An antibody Fv against Burkholderia acyl carrier protein

The surface this antibody covers on the acyl carrier protein of Burkholderia is a patchwork of helices and loops. It takes in one side of the first helix, a loop rich in acidic residues, and a small, largely nonpolar turn that leads into the last helix.

The target's sequence is: MTHTIDITETIHNTCRSVLGIPDLQSDEDFFERGVSSLTIVELQIQIEQLVQRQVPTSKLMAAPTVQGWSQVYREAAAS

The starting Fv is: VH: EVQLVESGGGLVKPGGSLKLSCAASGFTFSEYRMSWVRQSPEKRLEWVATIFYVGGAAYYPDSVKGRFTISRDNAKNTLYLQMSSLRSDDTAIYYCTRHSRYRSYFAYWGQGTILTVSS VL: DIVVTQSPKFMSTSAGDRVSITCKARQDIRNALNWYQQKPGQSPKLLIYRASNRHTGVPDRFTGSGSGTDFTLTISSVQSEDVADYFCQQSYEYPFTFGAGTKLELK

A model of the two together, with the target as the first chain:
Amino acid sequence: MTHTIDITETIHNTCRSVLGIPDLQSDEDFFERGVSSLTIVELQIQIEQLVQRQVPTSKLMAAPTVQGWSQVYREAAAS
Amino acid sequence: EVQLVESGGGLVKPGGSLKLSCAASGFTFSEYRMSWVRQSPEKRLEWVATIFYVGGAAYYPDSVKGRFTISRDNAKNTLYLQMSSLRSDDTAIYYCTRHSRYRSYFAYWGQGTILTVSS
Amino acid sequence: DIVVTQSPKFMSTSAGDRVSITCKARQDIRNALNWYQQKPGQSPKLLIYRASNRHTGVPDRFTGSGSGTDFTLTISSVQSEDVADYFCQQSYEYPFTFGAGTKLELK
Repeated sequence: MTHTIDITETIHNTCRSVLGIPDLQSDEDFFERGVSSLTIVELQIQIEQLVQRQVPTSKLMAAPTVQGWSQVYREAAAS
Repeated sequence: EVQLVESGGGLVKPGGSLKLSCAASGFTFSEYRMSWVRQSPEKRLEWVATIFYVGGAAYYPDSVKGRFTISRDNAKNTLYLQMSSLRSDDTAIYYCTRHSRYRSYFAYWGQGTILTVSS
Repeated sequence: DIVVTQSPKFMSTSAGDRVSITCKARQDIRNALNWYQQKPGQSPKLLIYRASNRHTGVPDRFTGSGSGTDFTLTISSVQSEDVADYFCQQSYEYPFTFGAGTKLELK
């Protein structure tokens, strides 16, 4: 059986768990929900360990939503 | 009252370029995600671009990626769509849309501007 | 890409009838499904957002329901001004996609 990471679902589950926001929607701006920039960086570290891809933090800050991050990581090269 | 007024549509030959503009008023432009959505002659709706409020993050479907560039000038309250390498299947009405606050659905639509790509 | 499939394509009905339009997503999109109304000669207008929330000014006869993959727009008593094309659209992930539309006409 081939192991395949679903990047969108991984990001969604990680964001809800780490941020403690179980009703977080994929289009919801993290800063509108009160998430700090430090928490964003901590979240980035955890996601990148799971999906084995790396992106500049500035790209994540420019579109701070699950759907935005999912697209950024889908386009990134695997590490 | 939210107002979105598109301009810049016209007749262009295949391979040509055109830039659309959308003048926005009645809201704090810099605080909203903005998009372009087009409607074909067959009345099919297609999302073609989104830009975030900072003006750095932009997203496109594969059908236009590499040919279209969305941009915004927050000082002028204006959204743009630069189109190049135009094809006949880019013929459509192009709508400027504003999202709802902090969410991704298209809450307000302009009246549209018509692009025709034909020999 | 998340395909959304809309049915029926055409609907001919009488004033006062209850009608339903369905939209089916190929995968779970939670509640990230929106409905738009486009009257003849007009641009689209937001009708329902996040599956079940009426946009400002939308009459009570319009009801959105569903979650996951199956969504329904219901018009409880069709009025003459409801003659329009109706579109669903998923906003769960990029690229955002629309249904092919439903044309509602009165007999």

All structures and outcomes here are computed predictions, judged at the interface, and none has been measured. Numbering runs sequentially along each chain, without an antibody numbering scheme. Binder residues carry the label VH or VL, and unlabelled residues belong to the target. Each mutant is compared with its parent, the best design up to that point.

Q: What happens with lysine in place of VH Tyr102, in CDR-H3?

A: The substitution is predicted to be neutral, and the parent stays. The tyrosine lies against the target's Asp29 and Glu32. Lysine forms a salt bridge with Glu32 but gives up Asp29, and VH Phe52 loses touch with Pro64. A positive charge suits this acidic patch, but the gain may only offset the lost packing.

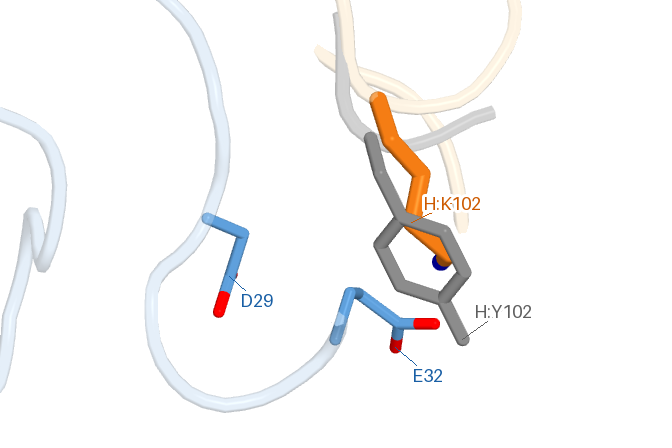
Lysine in place of VH Tyr102 near Asp29 and Glu32, with the old side chain gray, the new one orange and the target's residues blue. The close-ups each come from a single predicted structure, whose polar contacts are dashed; only those that persist from model to model count as bonds in the text.

Q: What about alanine in place of VL Tyr92, in CDR-L3?

A: This mutant ranks far worse and is dropped. Alanine keeps the backbone hydrogen bonds to Ser26 and Gln67, but the ring's packing against Ser26 is gone. That change seems modest for so large a penalty, which suggests that the ring also fills space or supports the loop in a way a methyl group cannot.

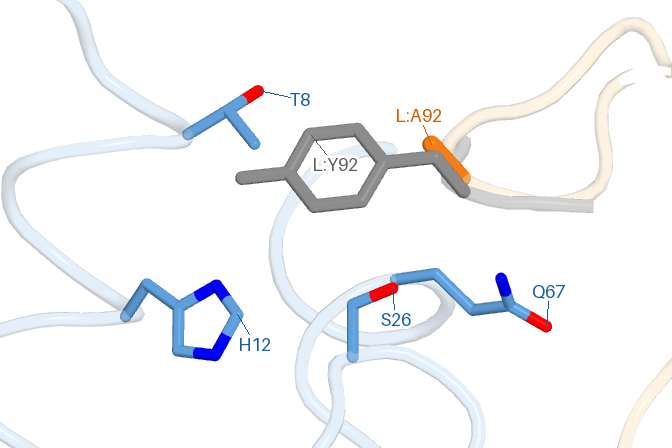
Alanine in place of VL Tyr92, with target Thr8, His12, Ser26 and Gln67.

Q: How does CDR-H2 take glutamine in place of VH Phe52 together with tyrosine in place of VH Ala57?

A: The pair is predicted to be deleterious, so neither is kept. Phenylalanine covers Ala63, Pro64 and Thr65, whereas the polar glutamine only grazes this turn. The new tyrosine extends the alanine's contact with Ala62 to Lys59, Ala63 and Val72. Meanwhile, VH Tyr59 loses its contact with Ala63 and its hydrogen bond to the Gly68 backbone, and VL Arg30 leaves Arg16. Lost nonpolar cover and crowding are both plausible causes, and this mutant cannot separate them.

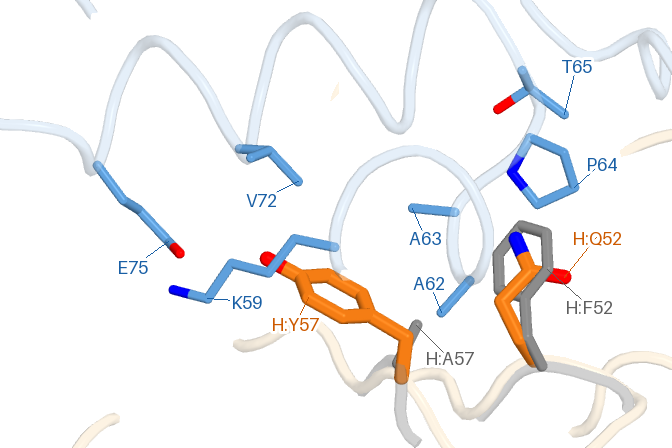
Glutamine in place of VH Phe52 and tyrosine in place of VH Ala57, with target Lys59, Ala62 to Thr65, Val72 and Glu75.

Q: Suppose we put asparagine in place of VH Ala57 and leucine in place of VL Tyr92?

A: The result ranks worse, and the parent is retained. Asparagine adds a hydrogen bond to the backbone of Lys59 and touches Ala63 as well as Ala62. Leucine preserves the backbone bonds of VL position 92 but not its packing against Ser26, and VL Arg30 again slips away from Arg16. The earlier alanine mutant makes the missing ring a likely cause, though the asparagine's share is unknown.

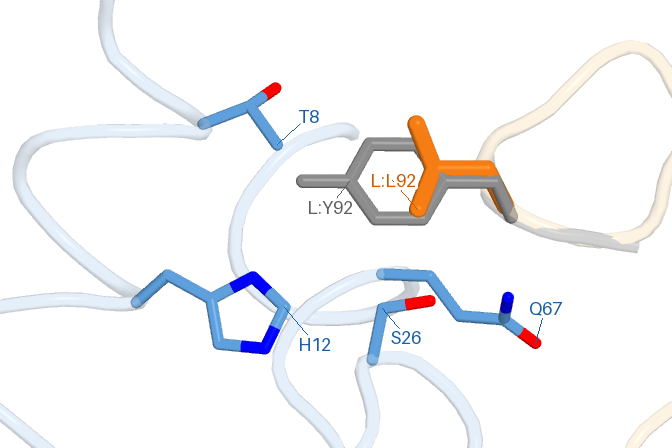
Leucine in place of VL Tyr92, with target Thr8, His12, Ser26 and Gln67.

Q: What does isoleucine in place of VH Arg103, in CDR-H3, do?

A: It is predicted to be deleterious and is not carried forward. Arginine stretches along Gln25, Asp27 and Glu28 and forms a salt bridge with Asp27. Isoleucine still touches the acidic residues, but it neither pairs with their charge nor reaches Gln25. VL Glu93 gains contact with Thr8, evidently too little to compensate. The acidic loop appears to favor a long, positive side chain here.

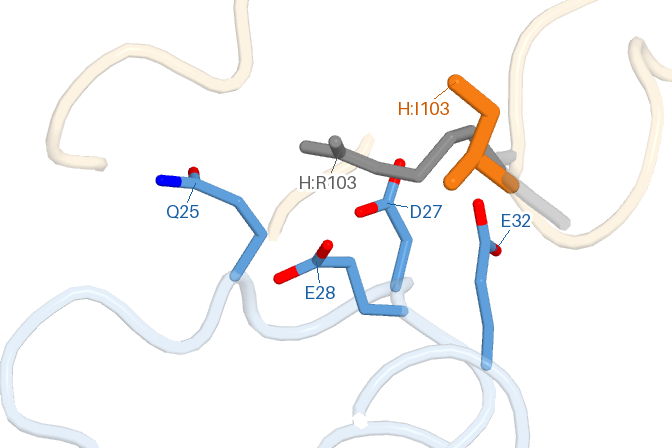
Isoleucine in place of VH Arg103, with target Gln25, Asp27, Glu28 and Glu32.

Q: And tyrosine in place of VL Arg30, in CDR-L1?

A: This one ranks better and becomes the parent. The arginine sits against the target's Arg16, bringing like charges together. Tyrosine instead rests against Glu9 and His12 on the first helix and makes a hydrogen bond with Glu9. Relief of the repulsion and the new contacts probably both contribute.

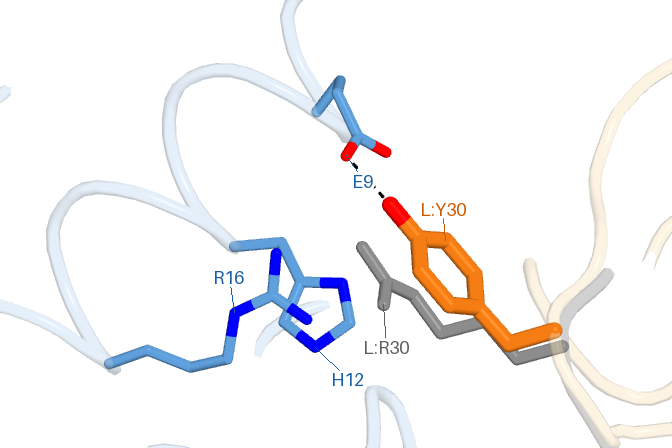
Tyrosine in place of VL Arg30, with target Glu9, His12 and Arg16.

Q: What follows from leucine in place of both VL Tyr30 and VL Tyr92?

A: The mutant is predicted to be strongly deleterious, and both tyrosines stay. In this parent, VL Tyr92 nestles against Thr8, His12 and Ser26 and makes hydrogen bonds with Glu9 and His12. Leucine there keeps only the backbone bonds to Ser26 and Gln67. At VL position 30, leucine loses the bond to Glu9 and merely brushes His12 and Arg16. The blame cannot be divided, but these shorter, branched side chains seem to leave much of the first helix uncovered.

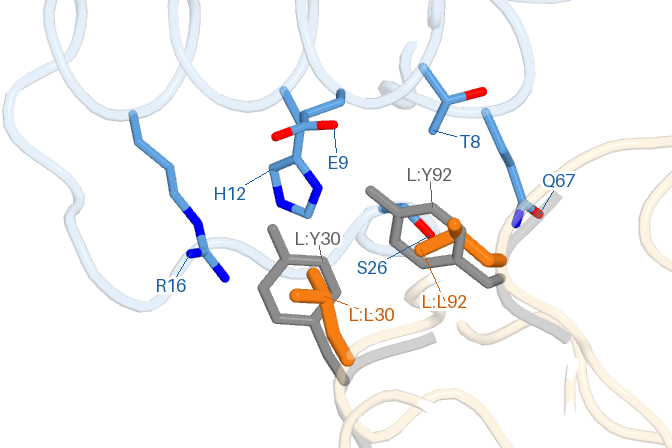
Leucine in place of VL Tyr30 and VL Tyr92, with target Thr8, Glu9, His12, Arg16, Ser26 and Gln67.

Q: How does phenylalanine in place of VL Tyr94, in CDR-L3, compare?

A: It ranks about the same, so the parent is unchanged. Either ring lies against Gln67 and Gln71 on the last helix, and the only loss is a contact between VH Phe52 and Thr65. The hydroxyl appears to add little here.

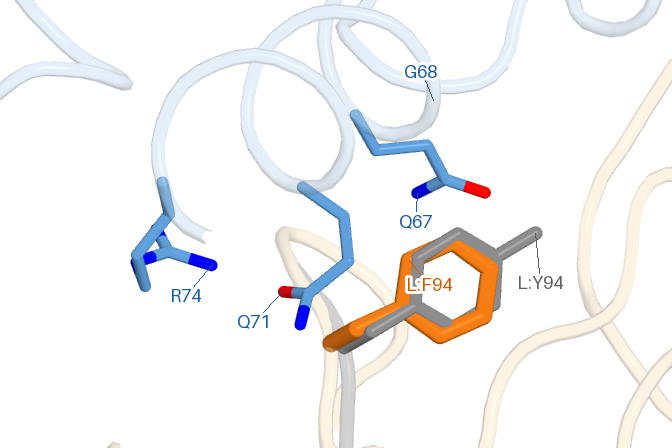
Phenylalanine in place of VL Tyr94, with target Gln67, Gly68, Gln71 and Arg74.

Q: What about phenylalanine in place of VH Tyr59, in CDR-H2?

A: The substitution is predicted to be beneficial and joins VL Tyr30 in the new parent. Tyrosine contacts Ala63, Gly68 and Gln71 and donates a hydrogen bond to the Gly68 backbone. Phenylalanine gives up that bond, keeps the packing and adds Val72, while VL Tyr30 loses its packing against Glu9. A buried hydroxyl must repay the cost of leaving water, and on this largely nonpolar patch a plain ring may simply sit better.

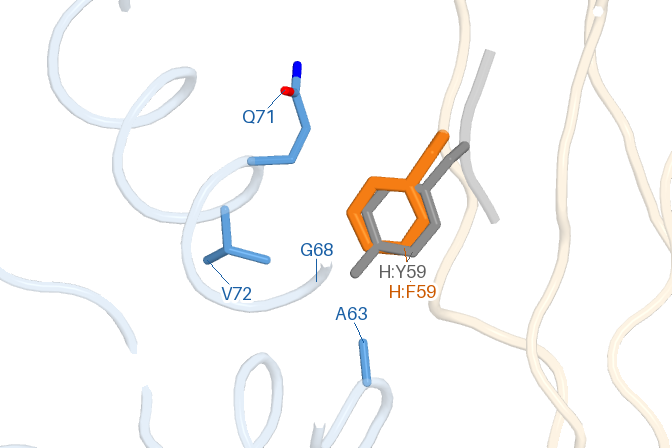
Phenylalanine in place of VH Tyr59, with target Ala63, Gly68, Gln71 and Val72.

Q: What comes of glycine in place of VH Tyr102 combined with tryptophan in place of VL Tyr30?

A: Together they rank better, and both pass into the parent. Tryptophan forgoes the hydrogen bond to Glu9 but spreads across His12 and Arg16, and a broad indole ring is a good partner for histidine and arginine. Glycine surrenders the tyrosine's packing and hydrogen bond with Glu32 and only skims the acidic loop, while VH Arg103 loses contact with Gln25. The tryptophan may supply the gain, or glycine may let CDR-H3 settle more easily. Neither is tested alone, so the credit belongs to the pair.

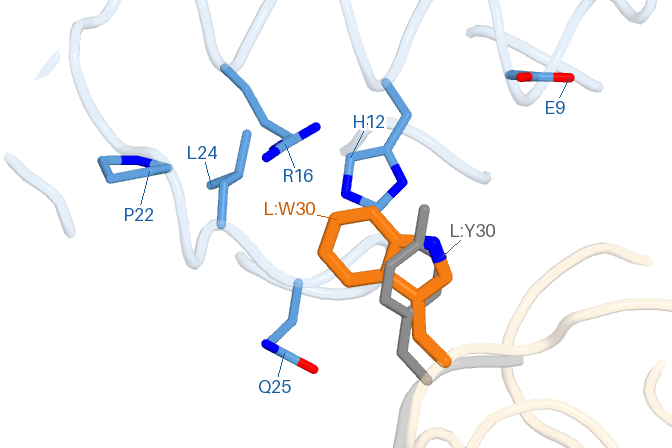
Tryptophan in place of VL Tyr30, with target Glu9, His12, Arg16, Pro22, Leu24 and Gln25.

Q: With this parent, how does isoleucine in place of VL Tyr92 fare?

A: It ranks worse and is set aside. The backbone bonds to Ser26 and Gln67 survive, but the packing against Thr8, His12 and Ser26 disappears, along with the hydrogen bond to His12. Being hydrophobic is apparently not enough without the tyrosine's reach and shape.

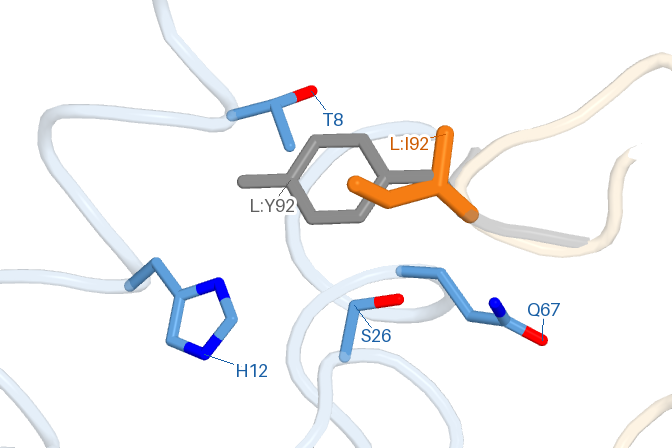
Isoleucine in place of VL Tyr92, with target Thr8, His12, Ser26 and Gln67.

Q: And threonine in place of VL Tyr92?

A: The prediction is deleterious, and the tyrosine remains. Threonine keeps the backbone bonds and adds a side-chain hydrogen bond to Ser26, yet it loses the ring's packing and the bond to His12. VL Trp30 also loses contact with His12, which hints that the neighboring aromatic residues work together on this helix.

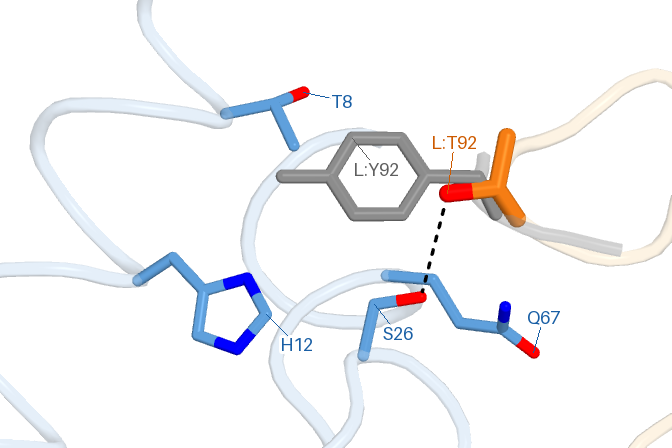
Threonine in place of VL Tyr92, with target Thr8, His12, Ser26 and Gln67.

Q: What is the effect of arginine in place of VH Tyr105, in CDR-H3?

A: The mutant ranks level with the parent and is not adopted. Tyrosine only just reaches Asp27, and arginine finds no stable partner despite the acidic loop nearby. Elsewhere, VH Gly102 gains a backbone-to-backbone hydrogen bond with Asp29 and VL Arg50 meets Gln25, with no net predicted benefit.

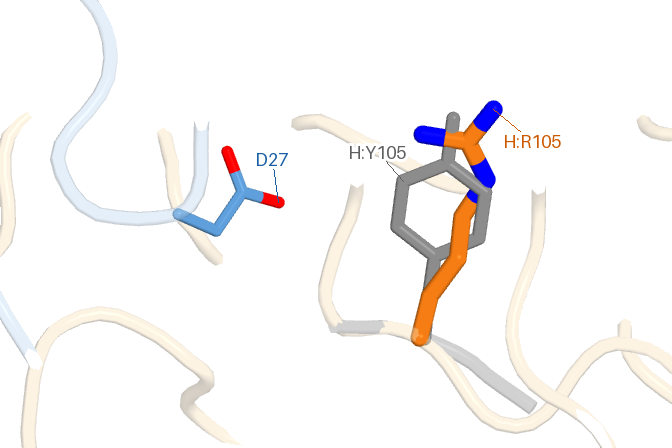
Arginine in place of VH Tyr105, with target Asp27.

Q: What happens with proline in place of VH Ala57?

A: This ranks worse, so alanine stays. Both residues touch Ala62 and Ala63, but with proline VH Tyr53 loses its hydrogen bond to Asp29. Proline restricts the backbone and has no amide hydrogen, so it may reshape CDR-H2 enough to disturb a contact further along the loop.

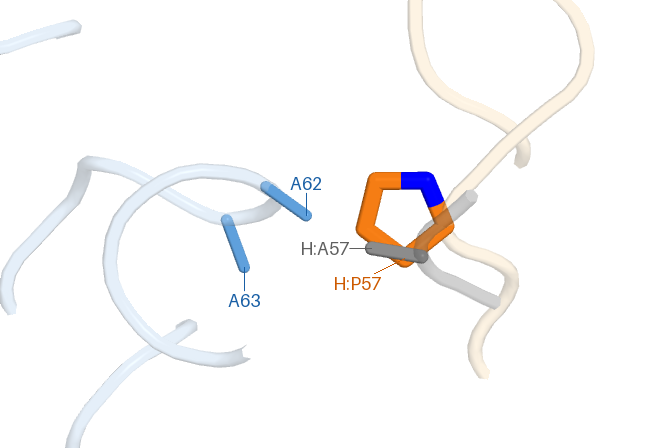
Proline in place of VH Ala57, with target Ala62 and Ala63.

Q: How about histidine in place of VH Tyr105?

A: It is predicted to be neutral, leaving the parent as it is. The faint contact with Asp27 goes, and histidine makes no lasting contact of its own. As with arginine, the likely reason is that this side chain contributes little to the interface.

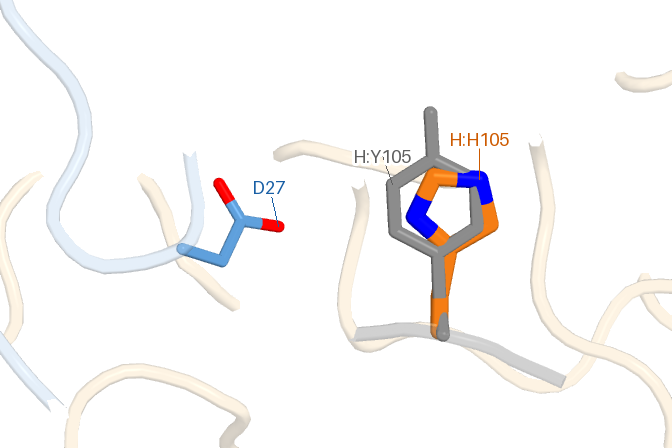
Histidine in place of VH Tyr105, with target Asp27.

The best design overall carries phenylalanine in place of VH Tyr59, glycine in place of VH Tyr102 and tryptophan in place of VL Arg30. It ranks far better than the starting Fv, and its interface is predicted with confidence.

Its sequence is: VH: EVQLVESGGGLVKPGGSLKLSCAASGFTFSEYRMSWVRQSPEKRLEWVATIFYVGGAAFYPDSVKGRFTISRDNAKNTLYLQMSSLRSDDTAIYYCTRHSRGRSYFAYWGQGTILTVSS VL: DIVVTQSPKFMSTSAGDRVSITCKARQDIWNALNWYQQKPGQSPKLLIYRASNRHTGVPDRFTGSGSGTDFTLTISSVQSEDVADYFCQQSYEYPFTFGAGTKLELK

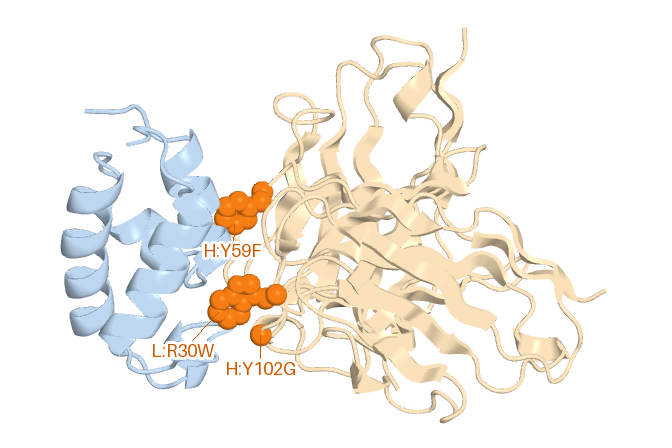
The whole final complex, with the target pale blue, the binder pale orange and the side chains that differ from the start as orange spheres.

So what does this target want from a binder? On the first helix, the predictions favor aromatic side chains. VL Tyr92 has the clearest support, since it spans Thr8, His12 and Ser26 and every mutant that replaces it ranks worse. Beside it, VL position 30 does well with tyrosine or, in the company of VH Gly102, with tryptophan.

At the acidic loop, they favor the positive charge of VH Arg103, which pairs with Asp27 and Glu28 in the final model. VH positions 102 and 105 are more tolerant, and an added positive charge at either brings no predicted gain. Over the turn and the last helix, they favor a nonpolar ring at VH position 59, keeping VH Phe52 and the small VH Ala57, and either tyrosine or phenylalanine at VL position 94.

The model also holds Asp27 through VH Arg33 and VH Ser104, and Gln67 through VH Ser104, VL Ser91 and VL Phe96. VH Tyr53 bonds to Asp29, and salt bridges join VH Lys65 to Glu75 and VL Glu93 to Arg74, though none of these binder residues is varied here. The predictions argue against a positive charge facing Arg16, a small or aliphatic residue at VL position 92, an uncharged aliphatic one at VH position 103, and proline at VH position 57.